Target, DUF1273 domain-containing protein from Clostridia: MITCTFAGHREVFGSCTQKIENALETLIENEDTLYCYVGGMGEFDGFSAAAVRNLKRKYPNKEIRLTLVLPYMQQKLNEYKEYYETSFDDILIPAELAEIHYKRAIPARNRWLVDNSDYLIAMVWRDFGGAYTTLRYAQKQGKKIILLER
Starting nanobody, the first baseline, numbered sequentially along the chain: QVQLVESGGGSVQAGGSLRLSCAASGSTFSIYTTGWFRQAPGKEREGVAALLTRFGITYYADSVKGRFTVSLDNAKNTVYLQMNSLKPEDTALYYCAASTDIILLFRTASRYQYWGQGTQVTVSA

Predicted complex (target, then binder):
């Protein structure tokens, strides 16, 4: 079993879904189970989720799971309930984040994603911002990192 | 450690009512989601209802909406499932389950760490 999360800059141009798919395919060559965690609904998170869904369709005999991990309750979950129920295998707010102040919640969620994953698939081309911070944290924690080119 | 004990099951005729109880003991402060599941003979276990304990938010399966109600008694650490207008298809072994996480897709049984033993509900025609 392999666990994977994702980090990339919000202003990613062009589709990177295929690059993410290729990276995920290398992880499952000799594995039947892949659990993927995505955070927010930024563009890179959207491409990452799409890549995981493509793998689920391509490999129906493998256990491929897509979990949305939120830092706090969000109103849009109620407004678009059916979409979220059909788009993810699971949606959770980890207990560690439930009482945390909202200004600290997103960085803490990003650390949770890294801490609960074997691999980080990253598309980071700036040396600042949330995706860069997540990458640096993953490097500090000794996680396996797959860096994608723009 | 959390322990869950269901009670209140039994036999009732169609159209009747039952109230199930799920009494929690131990480290109950850490529980953020309580769910009710049921399993009929020869069928897969299914999520019936859930309560996000600290937020008071409830979820229901479509098959039970308007008939079942989840409530919490904080003083007794007990979650109730009020079941009204019962039908023969509601016959099942009912489980309560609890999670230390906030579970937004309440039917995902693998996210619940603690489970009760189950209580039988039988609804005769």
């Amino acid at each position: 079993m392999i666990t994977c999360t994702f980090a990339g800059h919000r202003e990613v141009f062009g589709s990177c879904t295929q690059k993410i798919e290729n990276a995920l395919e290398t992880l499952i060559e000799n594995e039947d189970t892949l659990y993927c965690y995505v955070g927010g609904m930024g563009e890179f998170d959207g491409f990452s989720a799409a890549a995981v869904r493509n793998l689920k369709r391509k490999y129906p005999n493998k256990e491929i799971r897509l979990t949305l991990v939120l830092p706090y309750m969000q109103q849009k979950l109620n407004e678009y309930k059916e979409y979220y129920e059909t788009s993810f295998d699971d949606i959770l707010i980890p207990a560690e984040l439930a009482e945390i102040h909202y200004k600290r919640a997103i960085p803490a969620r990003n650390r949770w994603l890294v801490d609960n994953s074997d691999y980080l698939i990253a598309m980071v081309w700036r040396d600042f911002g949330g995706a860069y911070t997540t990458l640096r944290y993953a490097q500090k924690q000794g996680k396996k990192i797959i860096l994608l080119e723009r | 450690q959390v322990q869950l004990v269901e009670s209140g099951g039994g036999s009732v005729q169609a159209g009747g009512s039952l109230r199930l109880s799920c009494a929690a003991s131990g480290s109950t402060f850490s529980i953020y989601t309580t769910g009710w599941f049921r399993q009929a003979p020869g069928k897969e276990r299914e999520g019936v209802a859930a309560l996000l304990t600290r937020f008071g938010i409830t979820y229901y399966a479509d098959s039970v909406k308007g008939r079942f109600t989840v409530s919490l008694d904080n003083a007794k650490n007990t979650v109730y499932l009020q079941m009204n207008s019962l039908k023969p298809e509601d016959t099942a072994l009912y489980y309560c389950a609890a999670s230390t996480d906030i579970i937004l897709l309440f039917r995902t049984a693998s996210r619940y760490q603690y489970w009760g033993q189950g209580t039988q509900v039988t609804v005769s025609a």

Everything below, structures and outcomes alike, was computed; nobody measured binding in an assay.

### L104F with R107H

Both substitutions sat in the binder's CDR3. L104 rested against M73, I91 and I93 of the target, and its backbone hydrogen-bonded with the backbone of target I91. R107 had no steady partner. L104F plus R107H on the binder: predicted binding well down vs. the baseline, which stayed as it was. The model couldn't place this variant with any confidence, so there were no new contacts to read. The larger aromatic ring may have suited the greasy patch poorly, but with two changes at once the blame can't be assigned.

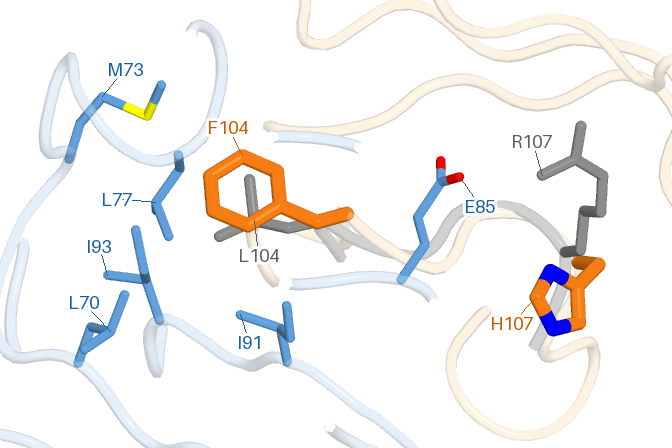
Close-up of L104F and R107H, with the old side chains in gray, the new ones in orange, and target residues L70, M73, L77, E85, I91 and I93 in blue. Here and below, any dashes link polar atoms that lie close in one sampled model; a bond that most other predictions lack is treated as absent in the text.

### I102L

I102, also in CDR3, lay against target I93 and paired with it backbone to backbone. The variant swapped one greasy side chain for another of equal size but different branching. I102L on the target: probable impairment, and a large one by prediction, so the baseline was kept. Again no trustworthy placement came out, and the contacts can't say why. One inference is that the side chain's shape matters here, not just its oiliness.

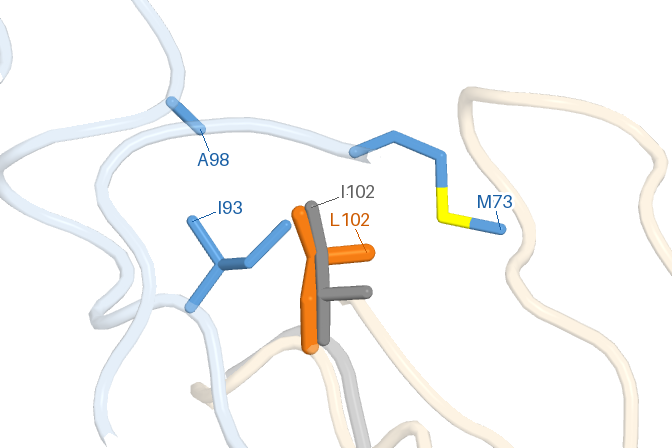
Close-up of I102L with target residues M73, I93 and A98.

### Y59W with R111K

Y59 in CDR2 had no lasting contact. R111 in CDR3 was much busier: it formed a salt bridge with target D90, lay against that same residue, and hydrogen-bonded to target T67. All told, the Y59W and R111K variant was predicted to bind the target far more weakly, and the baseline didn't change. The modelled complex was too uncertain to show what replaced those contacts. Lysine keeps the positive charge but has a different end group, which may not have stood in for arginine's. Y59W was changed too, so this variant alone can't settle it.

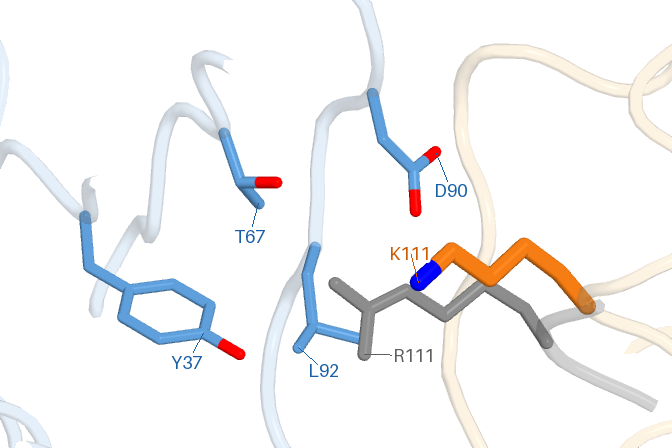
Close-up of R111K with target residues Y37, T67, D90 and L92.

### T100K

T100, near the start of CDR3, only grazed target A95. The substitution put a long, positively charged side chain in place of a small polar one. Affinity flag for T100K: UP, a large predicted gain, and the variant became the new baseline. Oddly, K100 showed nothing more than the same glancing contact with A95, so the contacts don't explain the jump. The added positive charge may have helped near a target surface that carries the acidic residues E96 and E99, though no salt bridge was modelled.

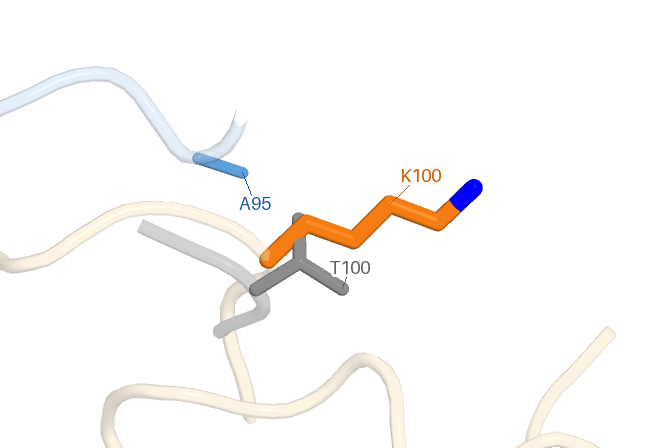
Close-up of T100K with target residue A95.

### I102E

Back to position 102, where the isoleucine still covered target I93 and shared backbone hydrogen bonding with it. This time the substitution was a charged, acidic residue. If you made I102E in this binder, predicted binding to the target went down, and by a lot; the baseline stood. No confident arrangement was found. The likely reason is simple: a negative charge is a poor match for a greasy neighbor like target I93.

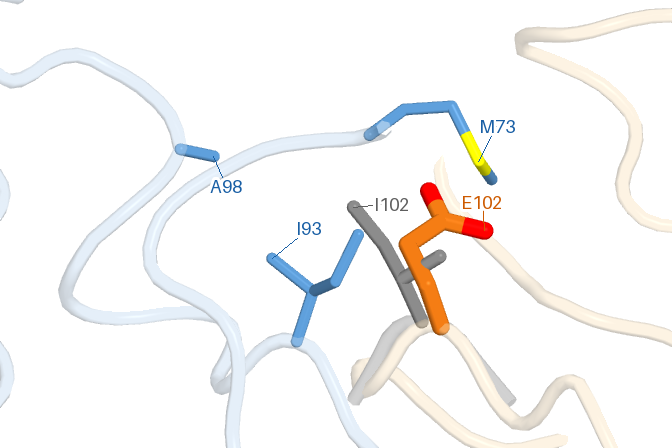
Close-up of I102E with target residues M73, I93 and A98.

### Y32R

Y32 in CDR1 leaned on target A95 and A98 and hydrogen-bonded to target E99. Swap in Y32R and the binder ended up, by prediction, a stronger binder, so this variant became the baseline. R32 kept both alanine contacts and traded the hydrogen bond for a salt bridge with target E99. Putting a positive charge opposite an acidic residue plausibly accounts for the gain.

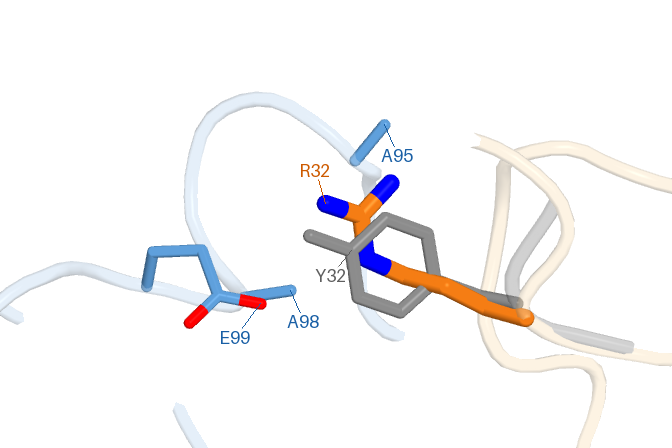
Close-up of Y32R with target residues A95, A98 and E99.

### I102L, on the newer baseline

This was the same substitution as before, now with K100 and R32 in place. I102 still made its usual contact and backbone pairing with target I93. I102L on the binder: predicted binding far down vs. the baseline, which was retained. Here the model did give a readable pose, and L102 held on to both interactions. The one listed loss was elsewhere, where binder R32 no longer touched target A95. That seems thin for so large a drop, so side-chain shape at 102 remains only a guess.

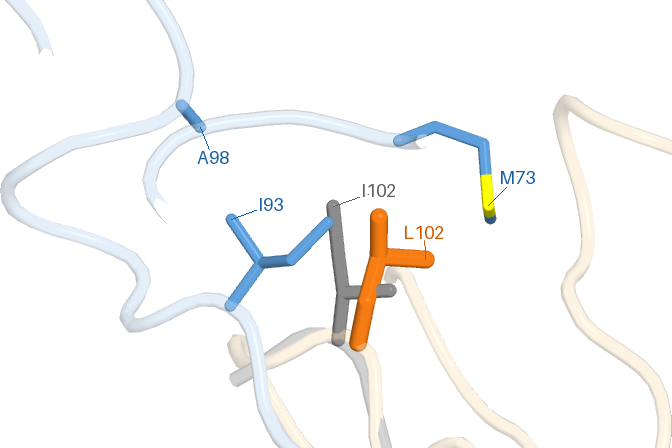
Close-up of I102L on the newer baseline, with target residues M73, I93 and A98.

### T108N

T108 in CDR3 hydrogen-bonded to the backbone of target D89 and rested against target D90. The substitution exchanged one small polar residue for a slightly larger one. T108N on the target: probable wash, with the prediction about level, and the baseline wasn't replaced. N108 kept the hydrogen bond to the D89 backbone but lost the contact with D90. Keeping that polar link may be what held the prediction steady.

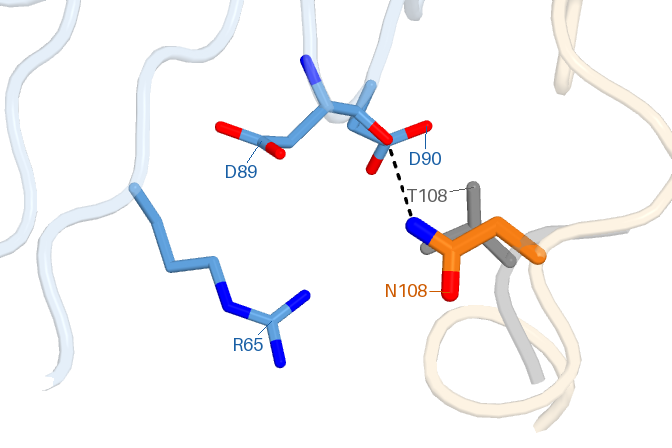
Close-up of T108N with target residues R65, D89 and D90.

### I102Y with R111D

Two CDR3 positions changed together: I102, seated on target I93, and R111, with its salt bridge to target D90 and hydrogen bond to target T67. All told, the I102Y and R111D variant was predicted to bind the target much more weakly, and the baseline held. Y102 kept the I93 interactions and also reached target A98. D111, however, left a negative charge close to target D90. Elsewhere, binder Y59 met target K81 and binder R107 hydrogen-bonded to the backbones of target E85 and F88, while T108 lost its bond to D89. The charge reversal at 111 is the likeliest culprit, though the pair wasn't separated.

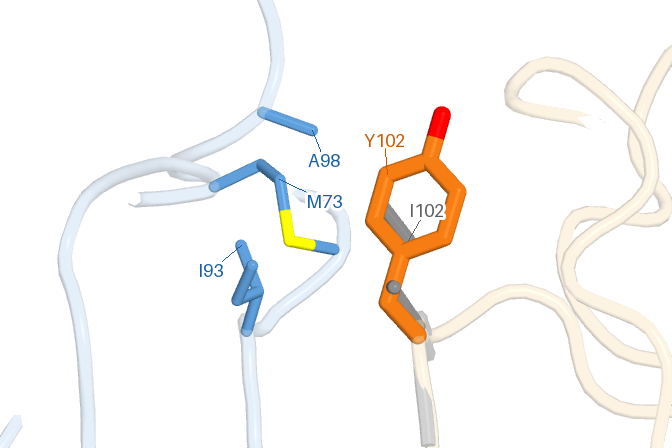
Close-up of I102Y with target residues M73, I93 and A98.

### L104F, by itself

Here the phenylalanine came without R107H. L104 was still lying across target M73, I91 and I93, with its backbone pairing to I91. Affinity flag for L104F: DOWN, a plain predicted loss, so the baseline stayed. F104 actually touched more of the target, adding L70, L77 and L92 while keeping the backbone pairing. Meanwhile, binder R111 lost its hydrogen bond to target T67. The bulkier ring may have disturbed its surroundings, and this is a good reminder that more contacts don't guarantee a better prediction.

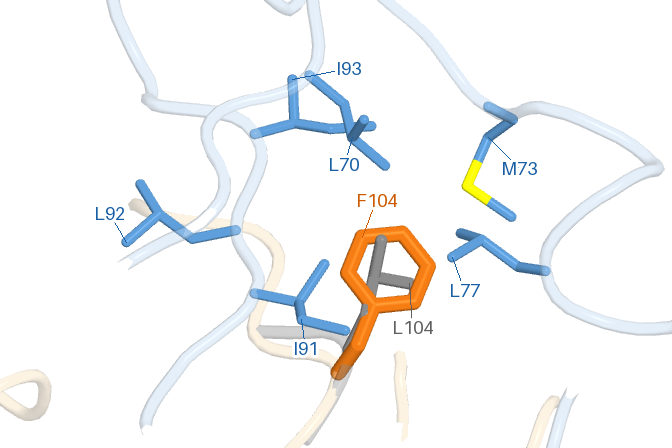
Close-up of L104F with target residues L70, M73, L77, I91, L92 and I93.

### S110I

S110, late in CDR3, just brushed target R65. The substitution replaced a small polar side chain with a larger greasy one. If you made S110I in this binder, predicted binding to the target went down, clearly but not drastically, and the baseline was kept. I110 had no steady contact. Farther away, binder R54 lost its salt bridge with target E99, and R32 lost A95 and A98. New contacts from Y59 to target K81, from L104 to L77, and from the L105 backbone to D90 didn't make up for it. Losing a charge pair fits a weaker prediction, though how position 110 caused that isn't clear.

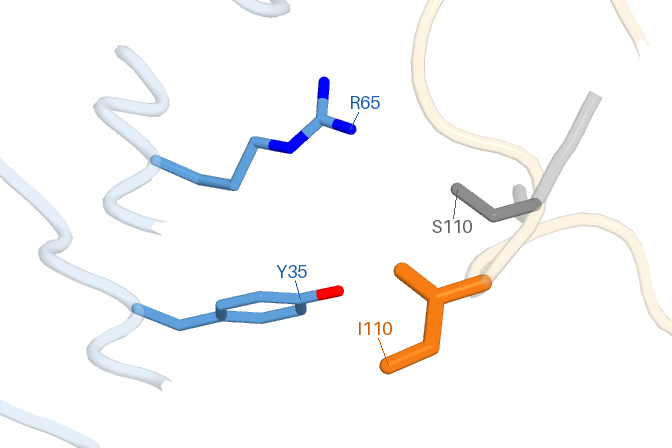
Close-up of S110I with target residues Y35 and R65.

### L52M with L105D

L52 in CDR2 was at the fringe of target M73. L105 in CDR3 was well engaged, lying against target E85, D90 and I91. Swap in L52M and L105D and the binder ended up a much weaker binder by prediction; the baseline didn't move. The pose was too unsure to interpret. An aspartate at 105 would put negative charge in a spot where leucine had neighbored acidic E85 and D90, so repulsion is a reasonable inference, but L52M wasn't tested apart from it.

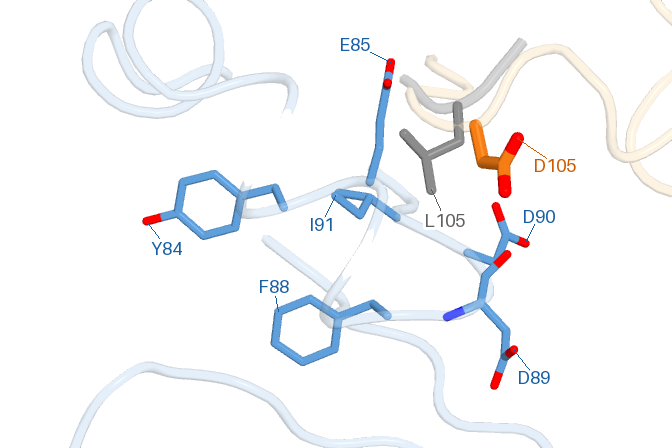
Close-up of L105D with target residues Y84, E85, F88, D89, D90 and I91.

### R111K, by itself

This variant left Y59 alone. In the baseline, R111 still had its salt bridge to target D90, its contact with that residue, and its hydrogen bond to target T67. R111K on the binder: predicted binding far down vs. the baseline, which remained in force. No reliable pose was produced. So the lysine was enough to cause a large predicted loss without Y59W. Positive charge alone apparently doesn't satisfy this position, perhaps because lysine has fewer ways to hydrogen-bond than arginine.

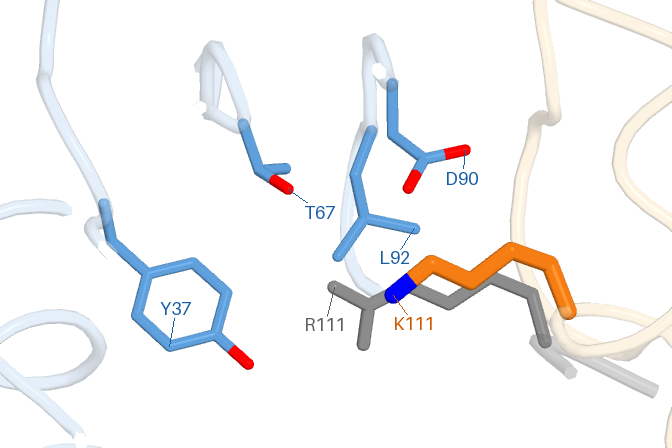
Close-up of R111K without Y59W, with target residues Y37, T67, D90 and L92.

### I102M

I102 again started out against target I93 with its backbone pairing intact. Methionine is greasy too, but unbranched and more flexible. I102M on the target: probable impairment, of plain size by prediction, and the baseline carried on. M102 kept both interactions with I93, so the contact list offers no explanation. The flexible side chain may simply have fitted less well than the branched one.

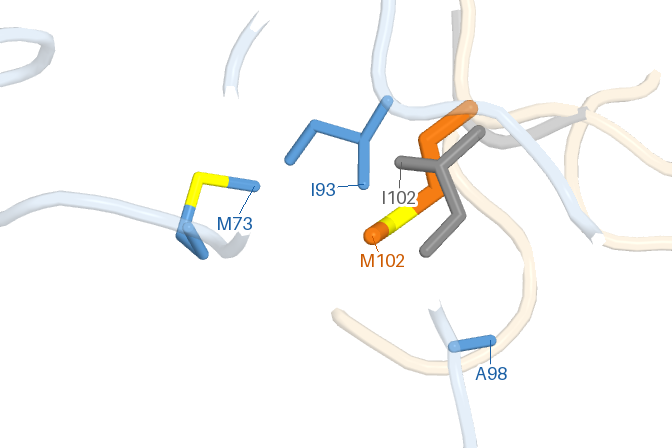
Close-up of I102M with target residues M73, I93 and A98.

### I102V with L104I

Both substitutions stayed greasy. I102 had its contact and backbone pairing with target I93; L104 covered target M73, I91 and I93 and paired with the I91 backbone. All told, the I102V and L104I variant was predicted to bind the target more strongly, and it became the baseline. V102 kept everything I102 had. I104 kept M73, I91 and the backbone pairing, gained target L77 and let go of I93. Compact side chains branched close to the backbone may suit this stretch, but the two changes can't be credited separately.

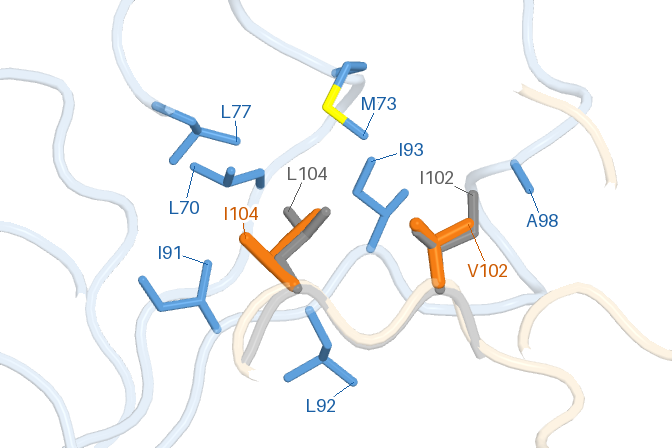
Close-up of I102V and L104I with target residues L70, M73, L77, I91, L92, I93 and A98.

### F55Y

F55 in CDR2 rested on target M73. Tyrosine keeps the ring and adds a hydroxyl. Affinity flag for F55Y: FLAT, with no real predicted difference, so the baseline stayed. Y55 kept the M73 contact and gained no listed partner for its hydroxyl. The aromatic ring probably does the work here.

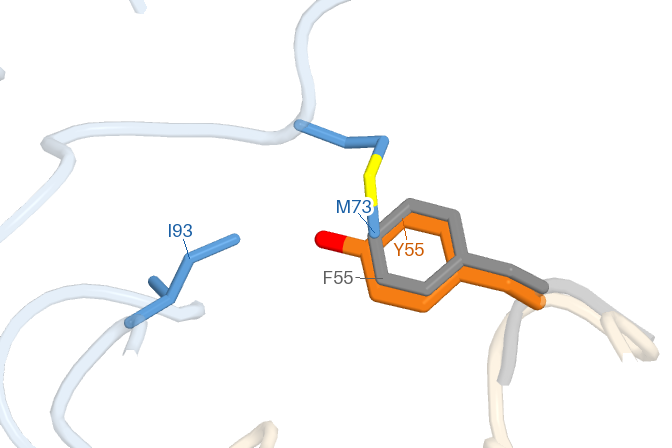
Close-up of F55Y with target residues M73 and I93.

### I104Y

I104, the newer residue at this CDR3 position, touched target M73, L77 and I91 and kept the backbone pairing with I91. If you made I104Y in this binder, predicted binding to the target went down by a wide margin, and the baseline was left alone. Y104 held every one of those contacts, so they don't explain the drop. A larger side chain with a polar hydroxyl is plausibly a poor fit among greasy neighbors.

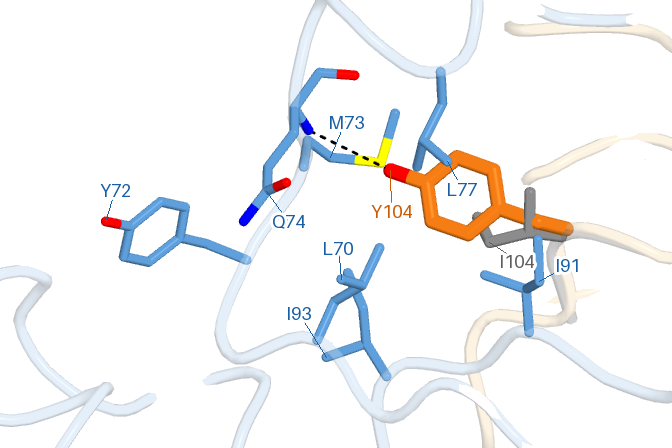
Close-up of I104Y with target residues L70, Y72, M73, Q74, L77, I91 and I93.

### Where the design ended up

The overall best was the I102V and L104I variant, which also carried T100K and Y32R. It was predicted to bind far better than the starting nanobody.

Final nanobody: QVQLVESGGGSVQAGGSLRLSCAASGSTFSIRTTGWFRQAPGKEREGVAALLTRFGITYYADSVKGRFTVSLDNAKNTVYLQMNSLKPEDTALYYCAASKDVIILFRTASRYQYWGQGTQVTVSA

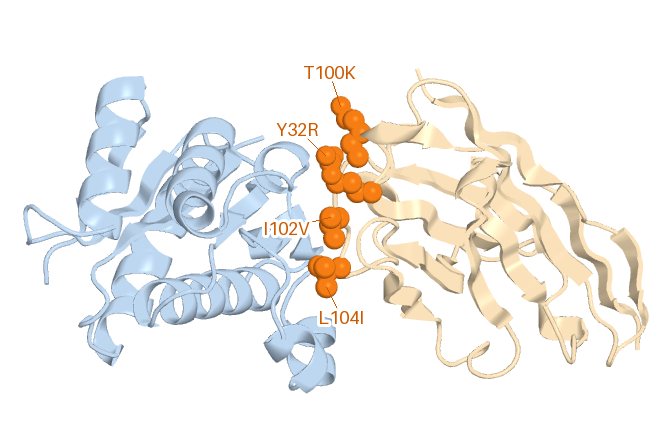
The whole final complex, with the target in pale blue, the binder in pale orange, and the side chains that differ from the start as orange spheres.

### What this target wants from a binder

The predictions favor a CDR3 that runs along target I91 and I93 with small, branched, greasy side chains. At 102, isoleucine and valine did well, while leucine and methionine lost out even with the same contacts, and glutamate did badly. At 104, leucine and isoleucine were tolerated, but the aromatic rings of phenylalanine and tyrosine weren't. Valine at 102 and isoleucine at 104 arrived together, so their separate worth is unknown.

Around the target's acidic residues, the predictions favor positive charge, with arginine at 111 facing D90 and at 32 facing E99. Lysine wasn't an adequate stand-in at 111. R54 also pairs with E99 and looks worth keeping, though it was never varied. K100 came with a large predicted gain that its contacts don't explain.

Position 105 seems to want a greasy residue, with the caveat that aspartate was tried only alongside L52M. Position 55 accepts either phenylalanine or tyrosine over M73, and 108 accepts threonine or asparagine, both of which reach the D89 backbone. What to avoid is negative charge near D90 or I93, bulky rings at 104, and a greasy residue at 110.